# Designing a minibinder against a polymerase beta nucleotidyltransferase domain

Our target is a bacterial polymerase beta nucleotidyltransferase domain-containing protein.

Target sequence: MINKIAEYFAAKQEVVAVYLFGSRARGQEKKLSDVDLGILLERNVLSAQNDLRTTYLVELARILRKDLHIVIMNGAGEGILAQVFKHGKCIFQRDPRTLARFKTASYSMIADFGYLRAMMEEAMVSRILGGAE

Starting binder: SLEIRILAAVSYMELLADIKKHLDKEDFLYILNNAMKRHPPYKPQLQLFAKGVEEDDFDEEEFLKKVVEIVKEQ

Structure prediction before any mutation:
Amino acid sequence: MINKIAEYFAAKQEVVAVYLFGSRARGQEKKLSDVDLGILLERNVLSAQNDLRTTYLVELARILRKDLHIVIMNGAGEGILAQVFKHGKCIFQRDPRTLARFKTASYSMIADFGYLRAMMEEAMVSRILGGAE
Amino acid sequence: SLEIRILAAVSYMELLADIKKHLDKEDFLYILNNAMKRHPPYKPQLQLFAKGVEEDDFDEEEFLKKVVEIVKEQ
């Protein structure tokens, strides 16, 4: 299965990298679980990302005969990107430098959310204690 | 409120330690350096972290104990 996915995307010049994520990437619930794929695209095709996502979904579903979930990583939020990079597996990459830069930028965003959480927790407690008088 | 400040600081530093596991040294130091500029309340803890990473002398358990001590001194 992984080899078929990698070979499929090797023909797609606009695809920088492909990650397998979700339960299949963790080696847990593997039976008939959906296949979760994260796709990193070249910047120059982002205006067509919805059409590309649909094309990949249709073509891969015919090859794999499995339910697929495809996420375009370029616009994904920090929660999804954390799942992809922390627990996912890179199963195809064309441009390691572009992937590395995107990965670092993603973790920078994840780290900024961690700071915001810490500051909000401190501010919320201060307000509660001050108001509890 | 000291307990809440400790929890917040430790949680933030634990997140950064987890991120470190997924990046090479230079990319992780880039994140720490940006955090020091953008997040002044945690600058002492981030400086300590960056020093340990730069010297290849980072131990998460020892670091977190020092984070707690820094918060107590603030």
């Amino acid at each position: 299965m992984i080899n078929k996915i990698a070979e499929y995307f090797a023909a797609k010049q606009e695809v920088v990298a492909v990650y397998l994520f979700g339960s299949r990437a963790r080696g847990q619930e593997k039976k008939l679980s959906d296949v979760d794929l994260g796709i990193l695209l070249e910047r120059n095709v982002l205006s067509a990302q919805n059409d590309l996502r649909t094309t990949y979904l249709v073509e891969l579903a015919r090859i794999l005969r499995k339910d697929l979930h495809i996420v375009i990583m370029n616009g994904a939020g920090e929660g999804i990107l954390a799942q992809v990079f922390k627990h996912g597996k890179c199963i195809f990459q064309r441009d390691p430098r572009t992937l590395a830069r995107f990965k670092t930028a993603s973790y920078s965003m994840i780290a900024d959310f961690g700071y915001l959480r810490a500051m909000m927790e401190e501010a919320m407690v201060s307000r509660i204690l001050g108001g509890a008088e | 409120s000291l307990e809440i400040r400790i929890l917040a600081a430790v949680s933030y530093m634990e997140l950064l330690a987890d991120i470190k596991k997924h990046l090479d040294k230079e990319d992780f130091l880039y994140i720490l350096n940006n955090a020091m500029k953008r997040h002044p309340p945690y600058k002492p803890q981030l400086q300590l972290f960056a020093k340990g990473v730069e010297e290849d002398d980072f131990d998460e358990e020892e670091f977190l104990k020092k984070v707690v001590e820094i918060v107590k001194e603030q």

Every structure and binding outcome here comes from computation, not from measurement.

## Round 1: Ala35→Gln

We begin in the binder's second helix with Ala35→Gln, which ranks far better than the start. Alanine has no lasting contact here, whereas glutamine rests against the target's Ala111 and hydrogen-bonds to its Asp112. The longer side chain probably bridges a gap, bringing an amide to a carboxylate. This becomes the current lead.

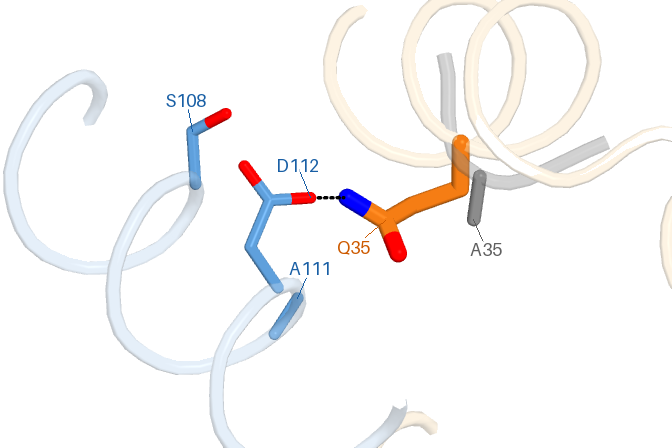
Ala35→Gln beside Ser108, Ala111 and Asp112, with the old side chain gray, the new one orange and target residues blue. The close-ups each come from a single predicted structure, whose polar contacts are dashed; only those that persist from model to model count as bonds in the text.

## Round 2: Gly52→Met

With Gly52→Met, in the third helix, predicted binding is unchanged. Neither residue settles against the target, so the added bulk apparently has nothing to grip. We keep the current lead.

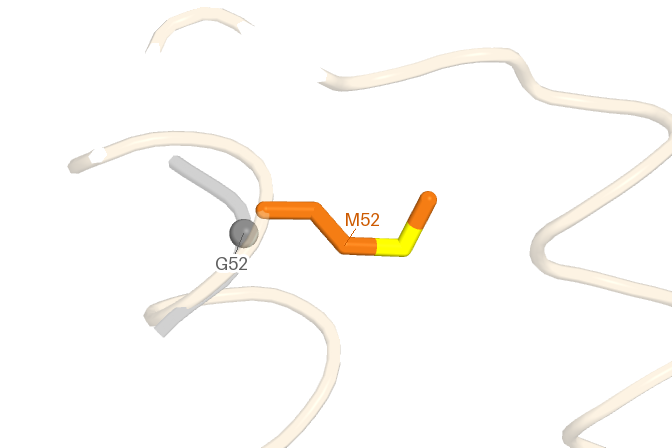
Gly52→Met, with no target residue near enough to draw.

## Round 3: Ile31→Met + Arg38→His

Ile31→Met + Arg38→His, both in the second helix, is predicted to be harmless, but we do not adopt it. Methionine keeps isoleucine's contacts with the target's Tyr107 and Ser108, though not Thr104. Histidine gives up arginine's salt bridge to the target's Asp112, a hint that this bridge is dispensable.

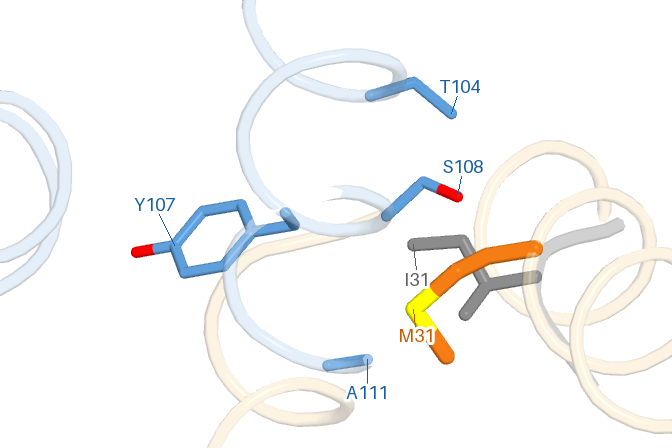
Ile31→Met near the target's Thr104, Tyr107, Ser108 and Ala111.

## Round 4: Tyr12→Met

In the first helix, Tyr12→Met ranks worse, and we drop it. Tyrosine lies against the target's Tyr115; methionine touches that residue as well as Ala111 and Gly114. However, the binder's Leu15, Gln35 and Arg38 each lose some packing. Perhaps a rigid ring supports this patch better than a flexible chain.

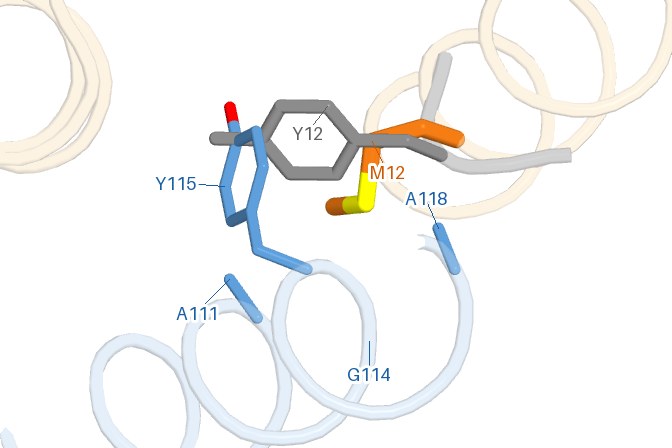
Tyr12→Met among the target's Ala111, Gly114, Tyr115 and Ala118.

## Round 5: Leu23→Tyr + Gln35→Gly

Leu23→Tyr + Gln35→Gly ranks far lower and is discarded. Leu23, in a binder loop, had nestled against the target's Lys103 and Tyr107, but the variant cannot be placed reliably, so we have no new contacts to read. Tyrosine may crowd that spot, while glycine removes the amide and tends to destabilize helices. Either could be responsible.

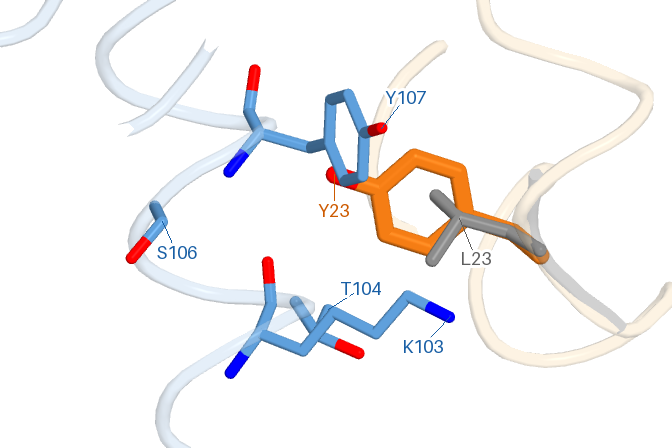
Leu23→Tyr, overlaid on the earlier pose, near the target's Lys103, Thr104, Ser106 and Tyr107.

## Round 6: Gln35→His

Gln35→His is predicted to weaken binding greatly, so glutamine stays. Notice that histidine still touches the target's Ala111 and hydrogen-bonds to Asp112, although the binder's Arg38 stops packing against that aspartate. The contacts hardly explain so large a drop. Glutamine's shape and flexibility may matter as much as its hydrogen bond.

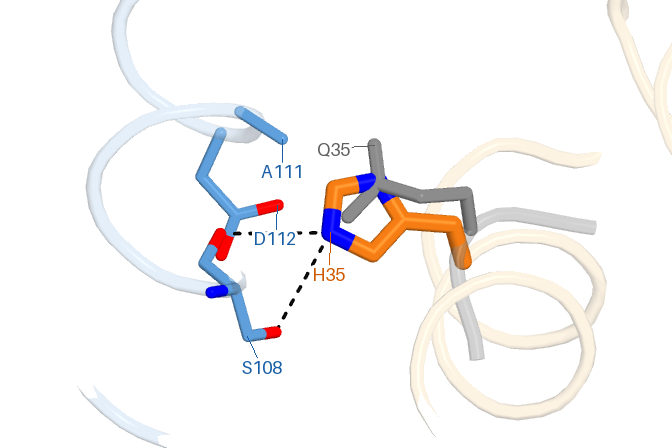
Gln35→His beside the target's Ser108, Ala111 and Asp112.

## Round 7: Glu3→Ile + Ile31→Val

Glu3→Ile + Ile31→Val ranks better and becomes the current lead. Position 3, in the first helix, has no persistent target contact before or after. At 31, isoleucine sat firmly on the target's Thr104, Tyr107 and Ser108, while the smaller valine only grazes those and Ala111. These contacts do not account for the gain, and we cannot credit either substitution alone.

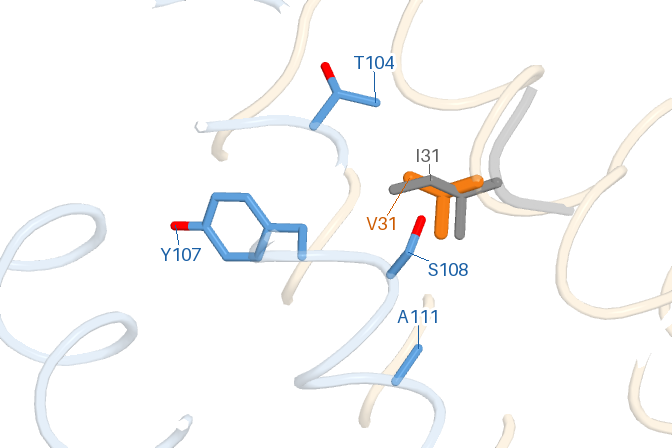
Ile31→Val facing the target's Thr104, Tyr107, Ser108 and Ala111.

## Round 8: Ser1→Ala

At the binder's N-terminus, Ser1→Ala ranks about the same. Serine only brushes the target's Ser126 and Glu133, and alanine holds no contact, so there was probably little to lose. The current lead stands.

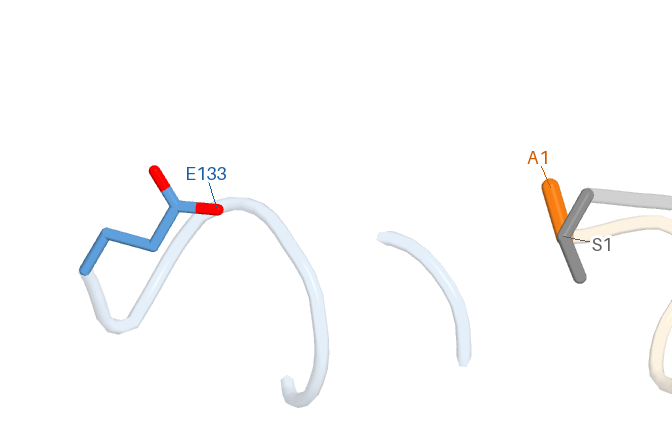
Ser1→Ala near the target's Glu133.

## Round 9: Leu15→Val + Tyr42→Phe

With Leu15→Val + Tyr42→Phe, predicted binding is improved, and we carry both forward. In the first helix, valine keeps leucine's contact with the target's Gly114 but releases Ile110, which the binder's Ile19 now meets. The binder's Val31 also settles onto the target's Tyr107. At loop position 42, phenylalanine covers the target's Tyr115 and Met119 as tyrosine did. A smaller residue at 15 may let the helices seat more closely, or losing the hydroxyl at 42 may suit a greasy patch; this round cannot separate the two.

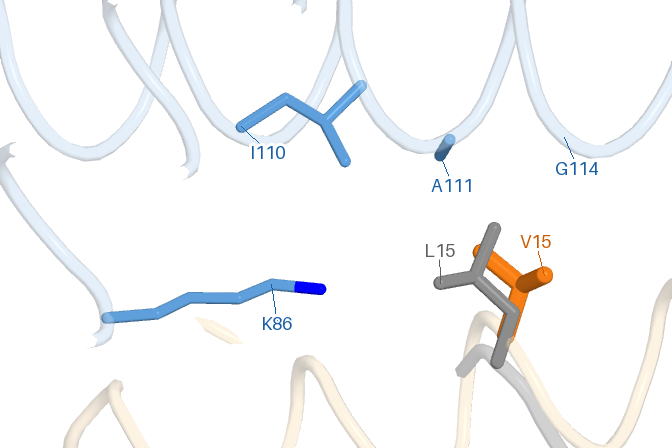
Leu15→Val near the target's Lys86, Ile110, Ala111 and Gly114.

## Round 10: Asp18→Gln + Tyr30→Phe

Asp18→Gln + Tyr30→Phe is predicted to be harmful, so we take neither. In the first helix, neutral glutamine loses aspartate's salt bridge to the target's Lys86. In the second, either ring at position 30 leans on the target's Thr104. The lost charge pair is the likelier cause, though it is not tested alone.

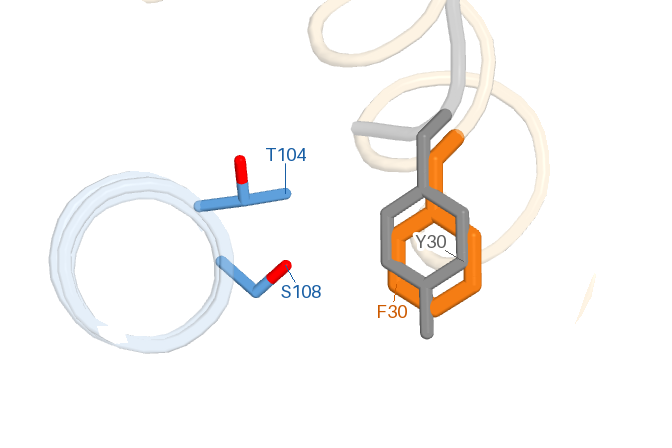
Tyr30→Phe beside the target's Thr104 and Ser108.

## Round 11: Asp27→Arg + Val31→Ser

Asp27→Arg + Val31→Ser, both in the second helix, ranks far worse and is set aside. Aspartate had touched the target's Thr104, and valine its Tyr107 and Ser108; now no trustworthy binding pose emerges. Arginine may be repelled near the target's Arg101 and Lys103, and serine lacks the nonpolar character shared by isoleucine, methionine and valine. Both explanations remain conjecture.

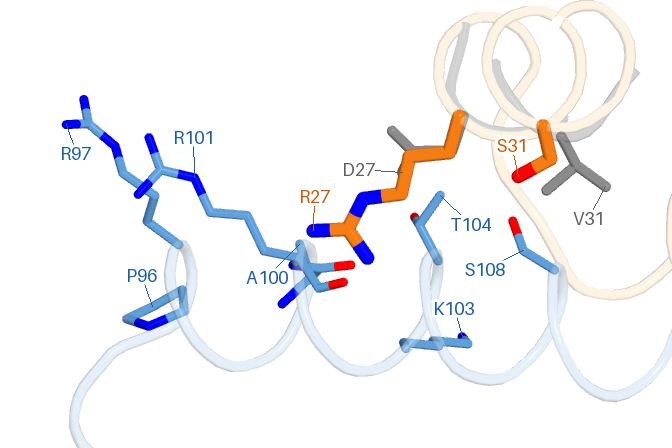
Asp27→Arg + Val31→Ser, overlaid on the earlier pose, with target residues including Arg101, Lys103, Thr104 and Ser108.

## Round 12: Phe42→Met

Phe42→Met leaves predicted binding unchanged, and we keep phenylalanine. Methionine covers the same target residues, Tyr115 and Met119, which suggests that this loop position needs hydrophobic bulk but not necessarily a ring.

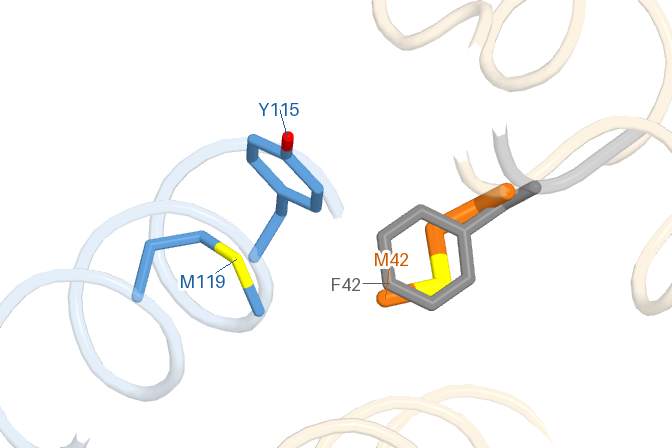
Phe42→Met against the target's Tyr115 and Met119.

## Round 13: Ala8→Arg

Back in the first helix, Ala8→Arg ranks far lower and goes no further. Arginine keeps alanine's contacts with the target's Ala118 and Glu122, adds Met119, and even forms a salt bridge to Glu122. Yet the binder's Val31 comes away from the target's Tyr107. A large side chain here may wedge the proteins apart, costing more than the charge pair returns.

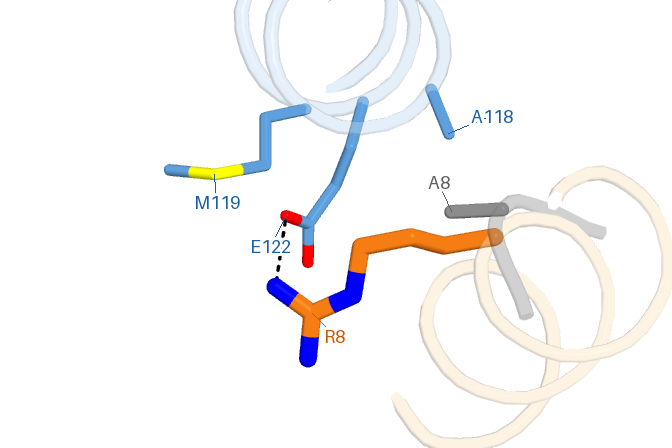
Ala8→Arg beside the target's Ala118, Met119 and Glu122.

## Round 14: Ala8→Ile + Arg38→Glu

For Ala8→Ile + Arg38→Glu, predicted binding is sharply reduced, and the current lead holds. Isoleucine also reaches the target's Met119, and again the binder's Val31 loses the target's Tyr107, consistent with crowding at 8. But glutamate at 38 also replaces the salt bridge with a like charge skimming the target's Asp112, so repulsion could contribute.

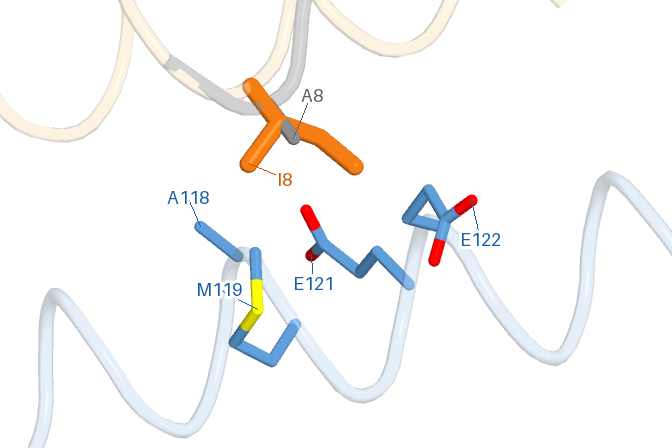
Ala8→Ile near the target's Ala118, Met119, Glu121 and Glu122.

## Round 15: Arg38→Met

Arg38→Met is predicted to be harmless, though it earns no place in the current lead. Methionine makes only glancing contact with the target's Asp112, and the salt bridge is gone. That bridge evidently adds little, perhaps because the binder's Gln35 and His39 already offer the aspartate hydrogen bonds.

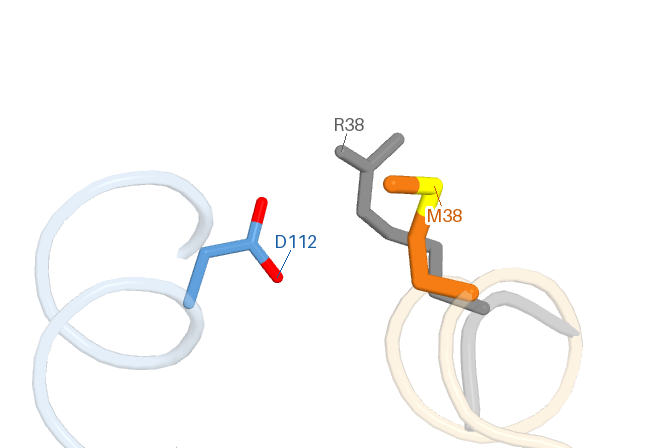
Arg38→Met beside the target's Asp112.

## Round 16: Asn34→Arg + Glu73→Ala

Asn34→Arg + Glu73→Ala ranks level with the current lead and is not kept. In the second helix, arginine just brushes the target's Ser108, as asparagine did, while position 73 in the fourth helix engages nothing on the target either way. The binder's Val31 loses the target's Tyr107 here too, so that loss alone cannot explain the drops with larger residues at 8.

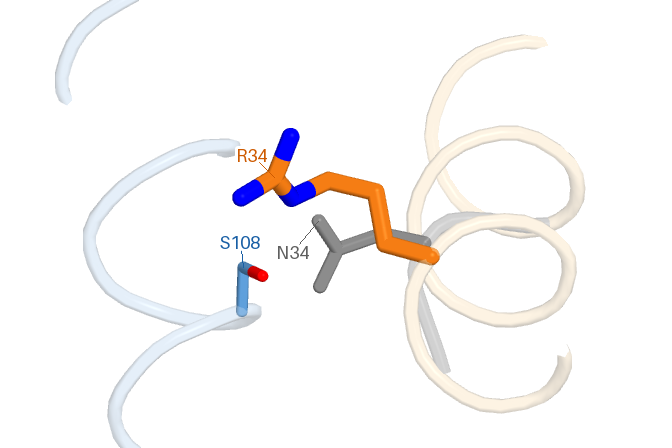
Asn34→Arg near the target's Ser108.

## The resulting design

Our best design is the one from round 9, carrying Glu3→Ile + Leu15→Val + Ile31→Val + Ala35→Gln + Tyr42→Phe. It ranks far better than the start, and its interface is predicted with confidence.

Final binder: SLIIRILAAVSYMEVLADIKKHLDKEDFLYVLNNQMKRHPPFKPQLQLFAKGVEEDDFDEEEFLKKVVEIVKEQ

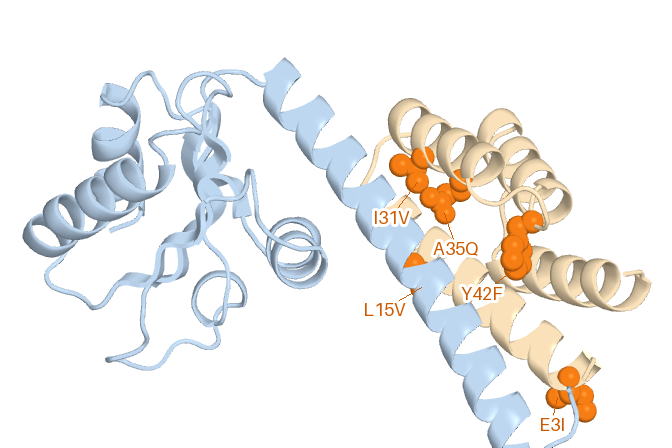
The final complex, with the target pale blue, the binder pale orange and side chains that differ from the start as orange spheres.

## What this target wants

The predictions favor a binder that lays two helices and their adjoining loops along the target's helical face from Lys103 to Val125. The binder's Ile19, Leu23 and Val31 gather around the target's Tyr107, and position 31 appears to suit a nonpolar side chain. At the target's Tyr115, the favored partners are tyrosine at binder position 12 and a hydrophobe such as phenylalanine or methionine at 42. Position 8 does best with alanine, and valine is enough at 15.

Among polar contacts, the clearest predicted preference is glutamine at 35, facing the target's Asp112. Aspartate at 18, paired with the target's Lys86, also looks worth keeping, whereas position 38 tolerates losing its positive charge. The binder's Ile4, His22 and His39 sit in the interface too, but are untested.

The predictions argue against bulk at 8, methionine at 12 and histidine at 35. Tyrosine at 23, arginine at 27, serine at 31, glycine at 35 and glutamate at 38 are suspect, though each appears only in a pair. Above all, an added contact, even a salt bridge, need not improve predicted binding: the side chain apparently has to fit as well.